# Reading a nanobody interface on a thioredoxin-family protein, edit by edit

The residue to look at first is a methionine near the target's C-terminus: it sits on a helix, and all three CDRs of the binder reach it. The target is a bacterial thioredoxin family protein, and the binder is a nanobody (VHH). Everything here, structures and verdicts alike, is computed rather than measured, so whether any of these designs really binds is unknown.

Target sequence: MSGQALSSLDQLSQQLTQHPGLLLYFSTPQCNVCKVLRPKLEALFEEHYPEIKNCYVDTTVTPEISGQYSVFAVPTIILFLDGKEFVRKSRNFSPIELIEEVRRPWEIMHS

Starting nanobody: QVQLVESGGGLVQAGGSLRLSCAASRRDPNMLLRAWFRQAPGKEREFVAKIFMNTGKKTYGDSVKGRFTISRDNAEYLVYLQMDSLKPEDTAVYYCAAVIMVLIGGRNELPEYWGQGTQVTVSS

In silico complex, binder last:
């Protein structure tokens, strides 16, 4: 499922309080790497963690979110567990390795 | 380190009710969830209920849906399990648990913490 675009810090806060897992993807329209990575990452998370909410931030449109979380590069992801940052990855990271890194923590939360 | 202590177990007739309490020795803002599990003699430990501390979202094991309710107090020190319409099959030691996010060596980890358990016996 495609990630939900966020347009404010309030909207992000609402999503964090509604979902025990949330993947936040930071990009820009000019980031060609982001355009390739995003659909791959979204497909992997939908396959492996369908209950993790996917959210999307265009840092050129909503700089307050990237500022609040000190995001200085794209692509960047932050995975939240119960509203707390668990892990972040920037620039060059393996989507498959991220899927494996999330497995045990997600199992602990849902076992 | 957090310590968890269950209370409220005992003997009850089938169809009756009990409320279990789980006290945490301290409040921890990095606590992600509190949960109840149970274990009957000779059986594997079974998930009963959990509550996520930030979202308040609750989930239940299939065998207790509609009969058991997990809740918490305002200070989040206490978590409860209200058990209604009890059956002999609910007889078990009930354990509370917590998952707390802890930074270890630059990585976040999710250690689990467990209480000692409280016996619930449901007679027919």
């Amino acid at each position: 499922m495609s990630g939900q675009a966020l347009s404010s810090l309030d909207q992000l806060s609402q999503q964090l309080t509604q979902h025990p897992g949330l993947l936040l993807y930071f990009s820009t329209p000019q980031c060609n790497v982001c355009k390739v990575l995003r659909p791959k990452l979204e497909a992997l998370f939908e396959e492996h963690y369908p209950e993790i909410k996917n959210c999307y931030v265009d840092t050129t449109v909503t700089p307050e979110i990237s500022g609040q979380y000190s995001v200085f590069a794209v692509p960047t992801i932050i995975l939240f567990l119960d509203g707390k940052e668990f892990v972040r990855k920037s620039r060059n990271f393996s989507p498959i390795e991220l899927i494996e890194e999330v497995r045990r923590p997600w199992e602990i939360m849902h076992s | 380190q957090v310590q968890l202590v269950e209370s409220g177990g005992g003997l009850v007739q089938a169809g009756g009710s009990l409320r279990l309490s789980c006290a945490a020795s301290r409040r921890d803002p990095n606590m992600l969830l509190r949960a109840w599990f149970r274990q009957a003699p000779g059986k594997e430990r079974e998930f009963v209920a959990k509550i996520f501390m930030n979202t308040g979202k609750k989930t239940y094991g299939d065998s207790v849906k509609g009969r058991f309710t997990i809740s918490r107090d305002n200070a989040e020190y206490l978590v409860y399990l209200q058990m209604d319409s009890l059956k002999p099959e609910d007889t078990a030691v009930y354990y509370c648990a917590a998952v707390i996010m802890v930074l270890i060596g630059g990585r976040n980890e999710l250690p689990e913490y467990w209480g000692q358990g409280t016996q619930v016996t449901v007679s027919s």

Numbering runs sequentially along each chain, not by an antibody scheme. That methionine is M109. Beside it lie the target's greasy P105 and I108, the acidic loop residue D82, the strand K84-E85-F86, and a patch from L16 to P20. The starting nanobody is the first template; each candidate is compared with the current one.

## 1. N54Y, M101L, R107P

This candidate carries three edits. In CDR2, N54->Y replaces a side chain that hydrogen-bonds to the backbone of the target's L16, at a position whose own backbone bonds to D82. In CDR3, M101->L replaces a residue resting on K84 and F86, and R107->P one without lasting contact. The set is computed to be strongly unfavorable, and the template stays. The model settles on no clear pose, so new contacts can't be read. Tyrosine's bulk at 54 may be part of the problem.

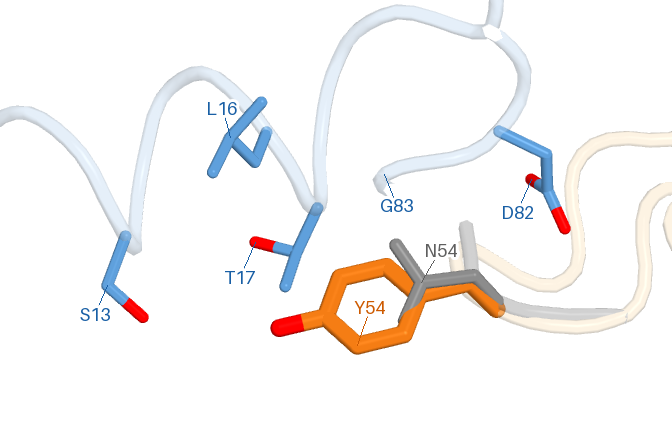
*N54Y laid onto the earlier design's pose, near target residues L16, T17 and D82 (old side chain gray, new one orange, target residues blue). Here and below, any dashes link polar atoms that lie close in one sampled model; some don't hold up in repeat predictions, and the text doesn't count them.*

## 2. N30Q, L110V

N30->Q changes a CDR1 residue that only grazes the target's K84. L110->V trims a CDR3 leucine that covers P105, I108 and M109. Together they are computed to be neutral, so the template is kept. Q30 still only grazes K84, and V110 keeps just P105, while the binder's M101 picks up E85. Valine is smaller than leucine, which probably explains its shorter reach.

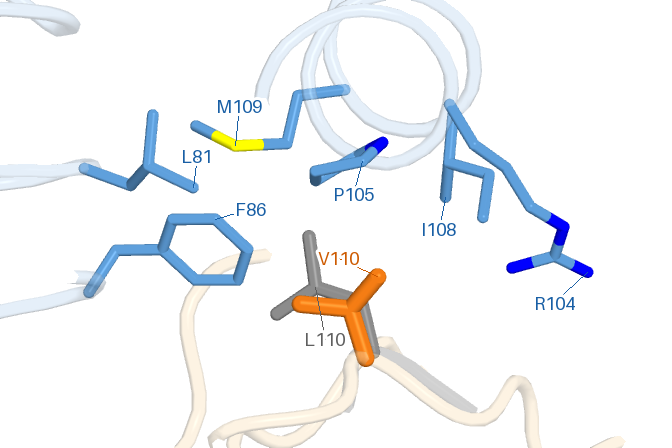
*L110V, with target residues P105, I108 and M109 among those drawn.*

## 3. N54S, R107I

N54->S returns to the asparagine that holds L16's backbone and lies against D82. R107->I again alters a residue without a lasting target contact. This pair is computed to be strongly unfavorable; the template does not change. The pose is unresolved. Serine is shorter than asparagine and may not reach L16, but R107I could share the blame.

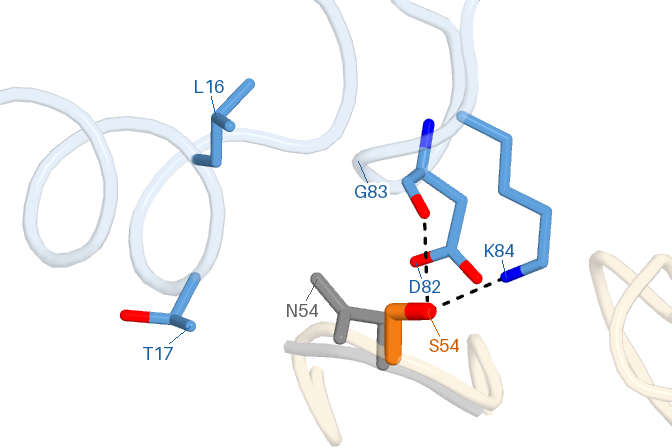
*N54S, with target residues L16, T17 and D82 among those drawn.*

## 4. T55R, L110F

T55->R enlarges a CDR2 residue that touches the target's T17 and H19 and bonds to D82 through its backbone. L110->F puts an aromatic ring where leucine covers P105, I108 and M109. Computed to be strongly unfavorable, the candidate leaves the template as it was. No reliable contacts emerge. Both new side chains are larger, so crowding is a fair guess, though not one that separates the two edits.

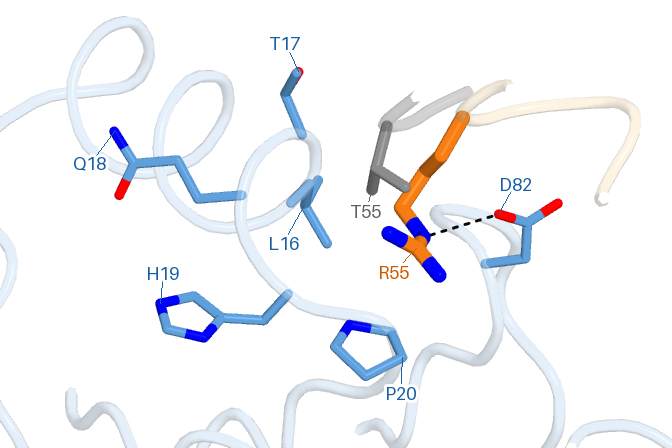
*T55R, with target residues T17, H19 and D82 among those drawn.*

## 5. N30G

A single edit, N30->G, removes the side chain that grazes K84. It is computed to be favorable, a plain gain, and G30 joins the template. The glycine still only grazes K84. Elsewhere, the binder's M101 now meets E85 and its L110 meets F86. Asparagine was doing little here, so losing it may cost nothing and let the neighboring loops settle more closely.

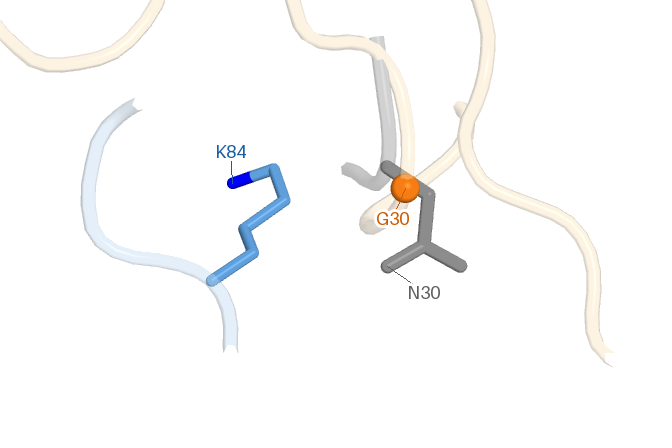
*N30G, beside the target's K84.*

## 6. L33M, M101S

L33->M swaps a CDR1 leucine that rests on the target's M109. M101->S replaces a methionine that now spans L81, K84, E85 and F86. The pair is computed to be strongly unfavorable, and the template holds. The model offers no dependable pose. Serine is small and polar, so it probably can't replace methionine's broad, greasy cover, though L33M is not cleared.

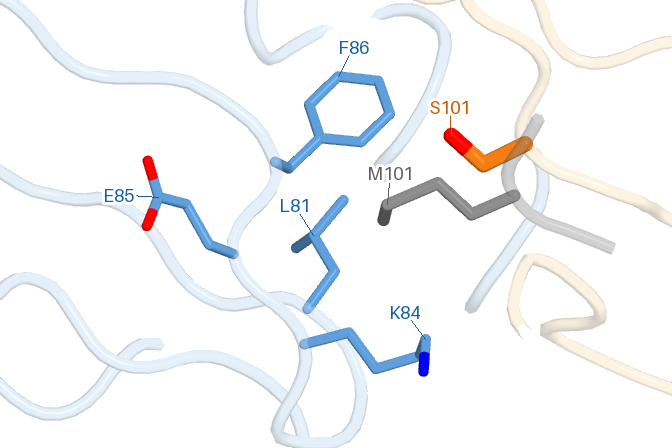
*M101S, with target residues L81, K84, E85 and F86.*

## 7. G30W, N54Q

G30->W puts a large aromatic beside K84, which the glycine only grazes. N54->Q lengthens the side chain that bonds to L16's backbone. The combination is computed to be plainly unfavorable; the template is unchanged. W30 does lie against K84, and Q54 keeps D82, including the backbone bond, but loses L16. The binder's L110 also loses F86. The lost hydrogen bond may matter, and the extra contact at K84 evidently doesn't make up the difference.

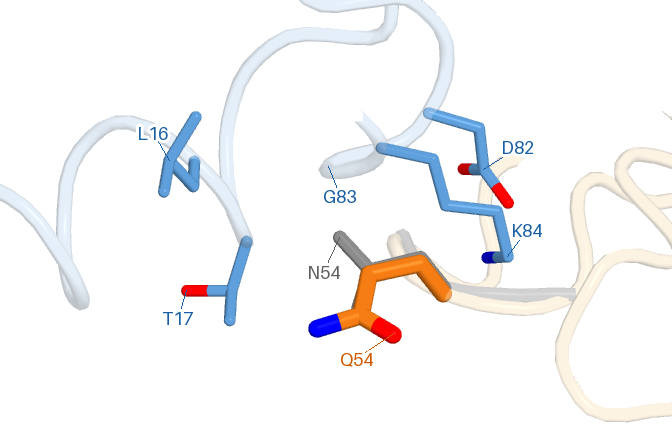
*N54Q, with target residues L16, D82 and K84 among those drawn.*

## 8. L32F, K50Y, T55S

L32->F changes a CDR1 residue resting on K84 and M109. K50->Y removes a CDR2 lysine whose side chain bonds to M109's backbone. T55->S trims a residue that touches T17 and H19 and bonds to D82 through both side chain and backbone. As a set they are computed to be strongly unfavorable, so the template stands. The pose is too uncertain to read. Tyrosine lacks lysine's charge and flexible reach, a possible cause among three.

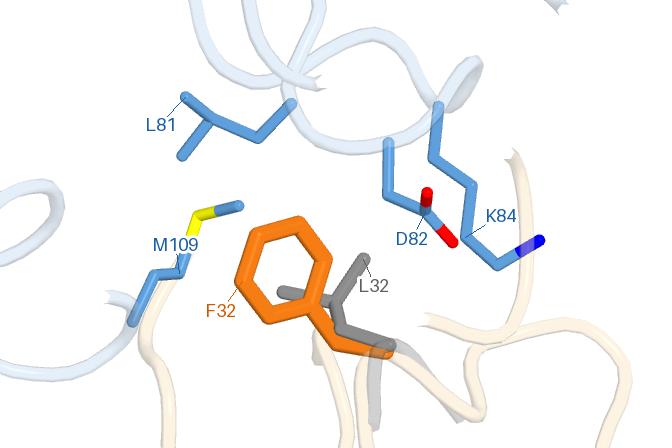
*L32F laid onto the earlier design's pose, with target residues D82, K84 and M109 among those drawn.*

## 9. L32I, T55V, K57R

L32->I reshapes the residue on K84 and M109. T55->V gives up a hydroxyl that bonds to D82, and K57->R alters a CDR2 residue with no lasting contact. The trio is computed to be favorable, again plainly, and all three edits enter the template. I32 adds D82 to its contacts, V55 keeps T17, H19 and its backbone bond to D82, and R57 reaches P20. The binder's M31 gains a backbone bond to K84. Arginine's longer side chain may help at P20, but no single edit can claim the gain.

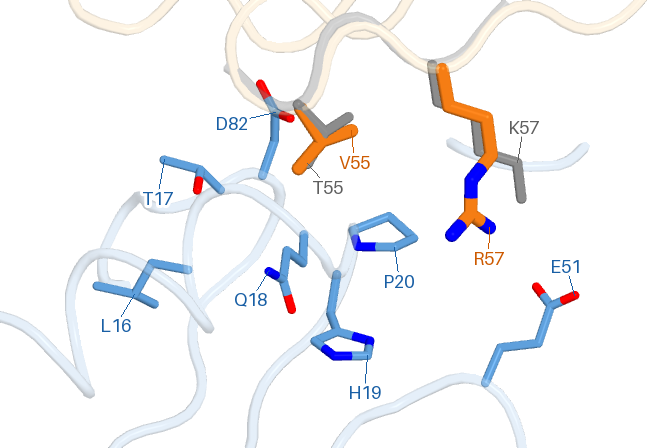
*T55V and K57R, with target residues T17, H19, P20 and D82 among those drawn.*

## 10. N54R, P111L

N54->R replaces the asparagine held to L16 and D82. P111->L changes a CDR3 residue that makes no lasting contact. Both edits join the template, because the pair is computed to be favorable by a plain margin. R54 gives up L16 but keeps D82, backbone bond included; L111 still touches nothing lasting. Among the neighbors, P29 takes over M31's backbone bond to K84, F37 gains S111, and I32 loses K84. A basic side chain probably suits acidic D82, despite K84's like charge nearby.

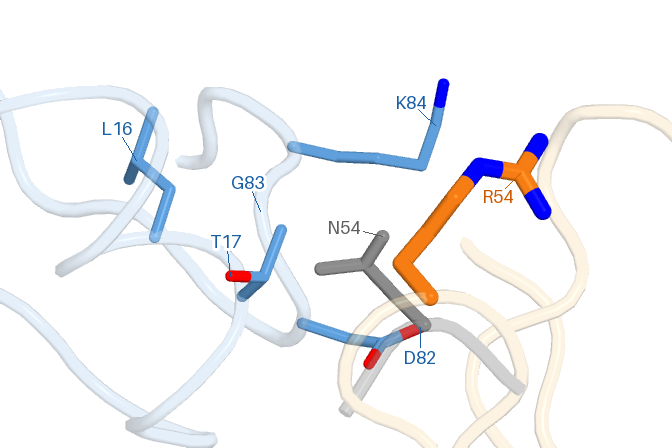
*N54R, with target residues L16, D82 and K84 among those drawn.*

## 11. V55P, R107P

V55->P changes a residue that now covers T17, Q18, P20 and D82 and bonds to D82 through its backbone. R107->P removes an arginine grazing the target's E101. The result is computed to be strongly unfavorable, and the template remains. P55 keeps only T17, and M53 loses its backbone bond to D82. P107 gains F86, V87 and E101, which evidently isn't enough. Proline's rigidity may disturb the CDR2 loop.

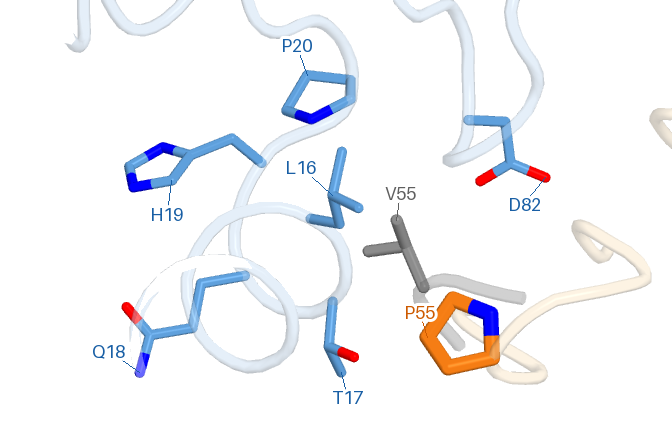
*V55P, with target residues T17, Q18, P20 and D82 among those drawn.*

## 12. P29V, F52S

P29->V alters a CDR1 residue whose backbone bonds to K84. F52->S removes a CDR2 ring covering P20, D82 and M109. These edits are computed to be strongly unfavorable, leaving the template alone. V29 merely grazes K84 and S52 keeps only D82. R57 forms a salt bridge with D82, but M53 and R54 lose their backbone bonds to it. Small, polar serine likely leaves P20 and M109 poorly covered.

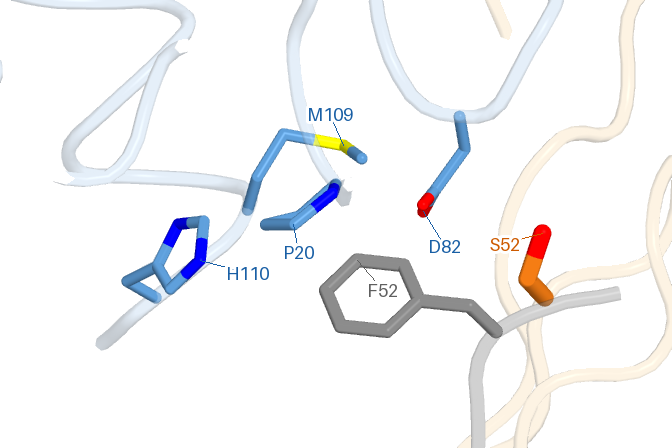
*F52S, with target residues P20, D82, M109 and H110.*

## 13. R54H

R54->H tests the arginine beside D82 and K84 on its own. The swap is computed to be neutral, so the template keeps R54. H54 touches T17, D82 and G83 and retains the backbone bond to D82. The backbone bond to K84 passes from P29 back to M31. Histidine can also carry positive charge, which may be why D82 tolerates either.

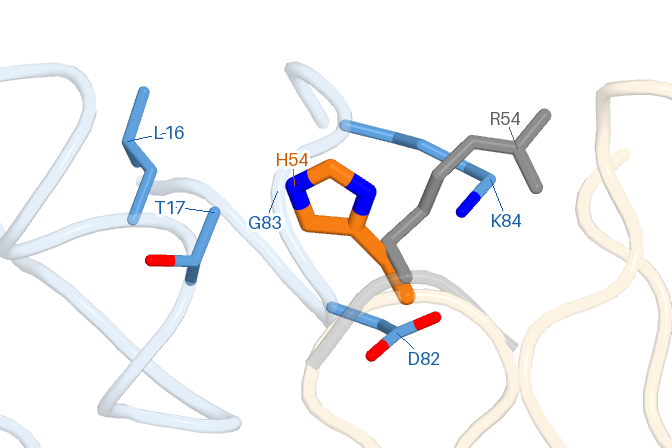
*R54H, with target residues T17, D82, G83 and K84 among those drawn.*

## 14. L33Y, M101R

L33->Y puts a phenol where leucine rests on M109. M101->R replaces the methionine spanning L81, K84, E85 and F86. Here the change is computed to be strongly unfavorable, and the template is retained. Y33 keeps M109 and its side chain bonds to I108's backbone. R101 bonds to E85's backbone but loses L81 and F86, while F52 loses P20 and D82. Arginine's charge beside K84 is a likely cost, so new hydrogen bonds alone don't rescue the candidate.

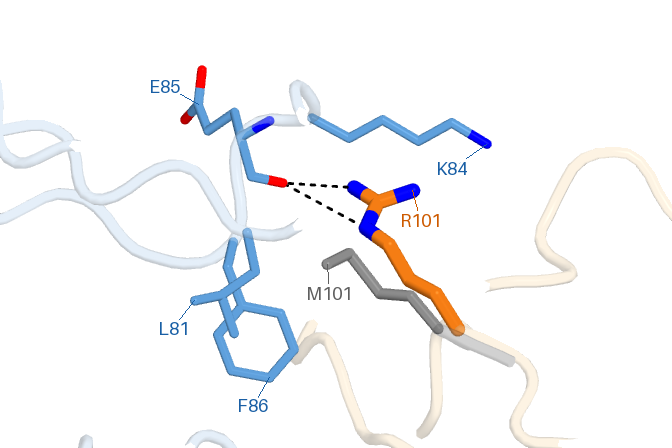
*M101R, with target residues L81, K84, E85 and F86.*

## 15. I32T, L33M, R107H

I32->T changes a residue on D82 and M109, L33->M one on M109, and R107->H one grazing E101. All three together are computed to be strongly unfavorable; the template persists. T32 and M33 keep their predecessors' contacts, while H107 loses E101. P29 loses its bond to K84, M101 loses L81 and E85, and the binder's E112 gains a salt bridge with the target's R104. Threonine is more polar than isoleucine, but the contacts don't fully explain so large a drop.

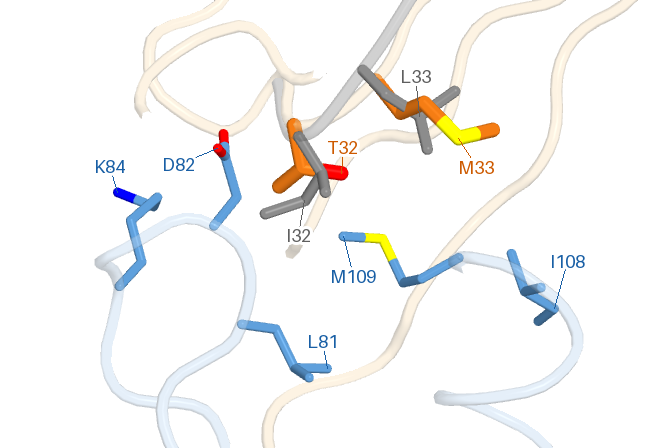
*I32T and L33M, with target residues D82, I108 and M109 among those drawn.*

## 16. G30S, L110I

G30->S adds a small hydroxyl near K84. L110->I reshapes the leucine on P105, I108 and M109. This pairing is computed to be strongly unfavorable, so the template carries on. S30 still only grazes K84. I110 keeps P105 and I108, loses M109, and gains a backbone bond to R104; P29 and M53 lose their backbone bonds. V110 also lacked M109 in candidate 2 without a penalty, so that loss alone doesn't explain the result.

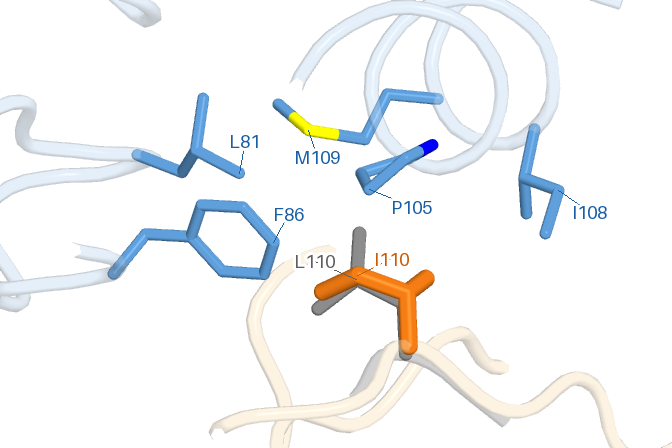
*L110I, with target residues P105, I108 and M109 among those drawn.*

## 17. L110Q

L110->Q, made alone, puts a polar amide against P105, I108 and M109. It is computed to be strongly unfavorable, and L110 stays in the template. No trustworthy pose appears. Glutamine is close to leucine in size, so polarity in a greasy spot is the likely trouble.

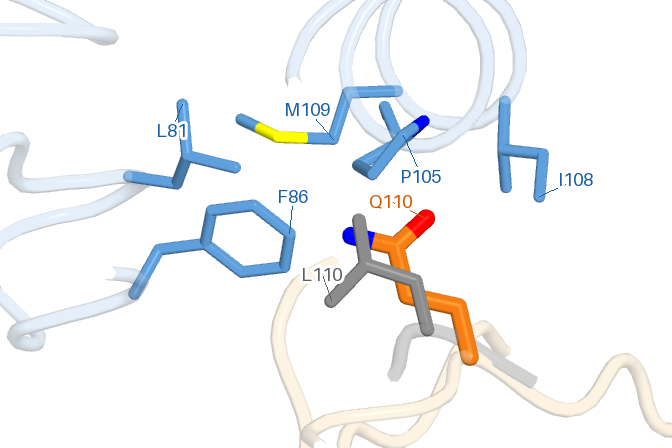
*L110Q, with target residues P105, I108 and M109 among those drawn.*

## 18. G30E, V55T

G30->E brings an acid near K84. V55->T restores the starting residue where valine covers T17, Q18, P20 and D82. Even so, the pair is computed to be strongly unfavorable, and the template is untouched. E30 only grazes K84 despite the opposite charge. T55 keeps T17 alone and loses the backbone bond to D82; R57 also loses its side-chain bond to Q18's backbone. Threonine's added polarity may suit this patch less well than valine.

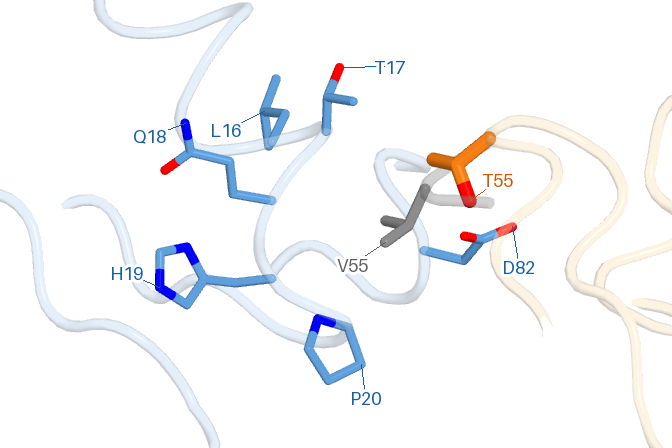
*V55T, with target residues T17, Q18, P20 and D82 among those drawn.*

## The best design

The overall best is the template set at candidate 10, which carries N30G, L32I, N54R, T55V, K57R and P111L. It is predicted to be far better than the start, with a confidently modelled interface.

Final nanobody: QVQLVESGGGLVQAGGSLRLSCAASRRDPGMILRAWFRQAPGKEREFVAKIFMRVGRKTYGDSVKGRFTISRDNAEYLVYLQMDSLKPEDTAVYYCAAVIMVLIGGRNELLEYWGQGTQVTVSS

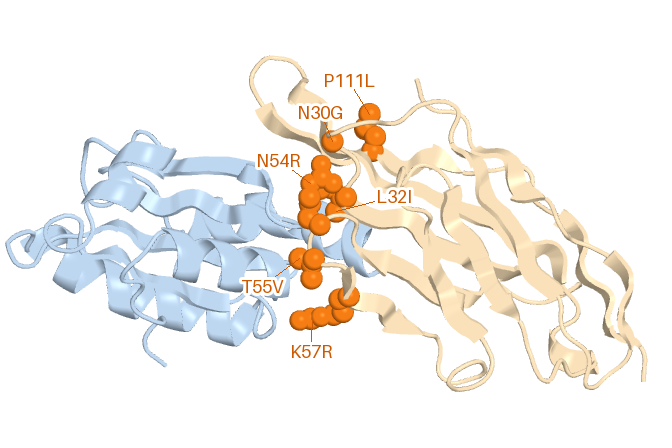
*The whole final complex, target pale blue and binder pale orange, with side chains that differ from the start as orange spheres.*

## What this target wants from a binder

The predictions favor a greasy core around M109, P105 and I108. L110 is its clearest anchor: glutamine alone is strongly unfavorable there, phenylalanine and isoleucine fare badly in company, and valine passes once. L33 and F52 also cover M109, and the edits tried at either fail, though always alongside others. I32 belongs to a favorable set; phenylalanine and threonine there do not.

Around D82, the predictions favor arginine or histidine at 54 and valine at 55, with backbone bonds from CDR2 kept intact. Tyrosine, serine and glutamine at 54 all sit in losing combinations. K50 is best kept for its bond to M109's backbone, although its only test is shared.

Along K84-E85-F86, methionine at 101 looks best; leucine, serine and arginine there all appear in failed sets. Glycine at 30 is the one gain isolated to a single edit, and larger replacements for it bring no benefit in combination. It also seems wise to leave R107 alone: every set that changes it is strongly unfavorable, though none tests it by itself.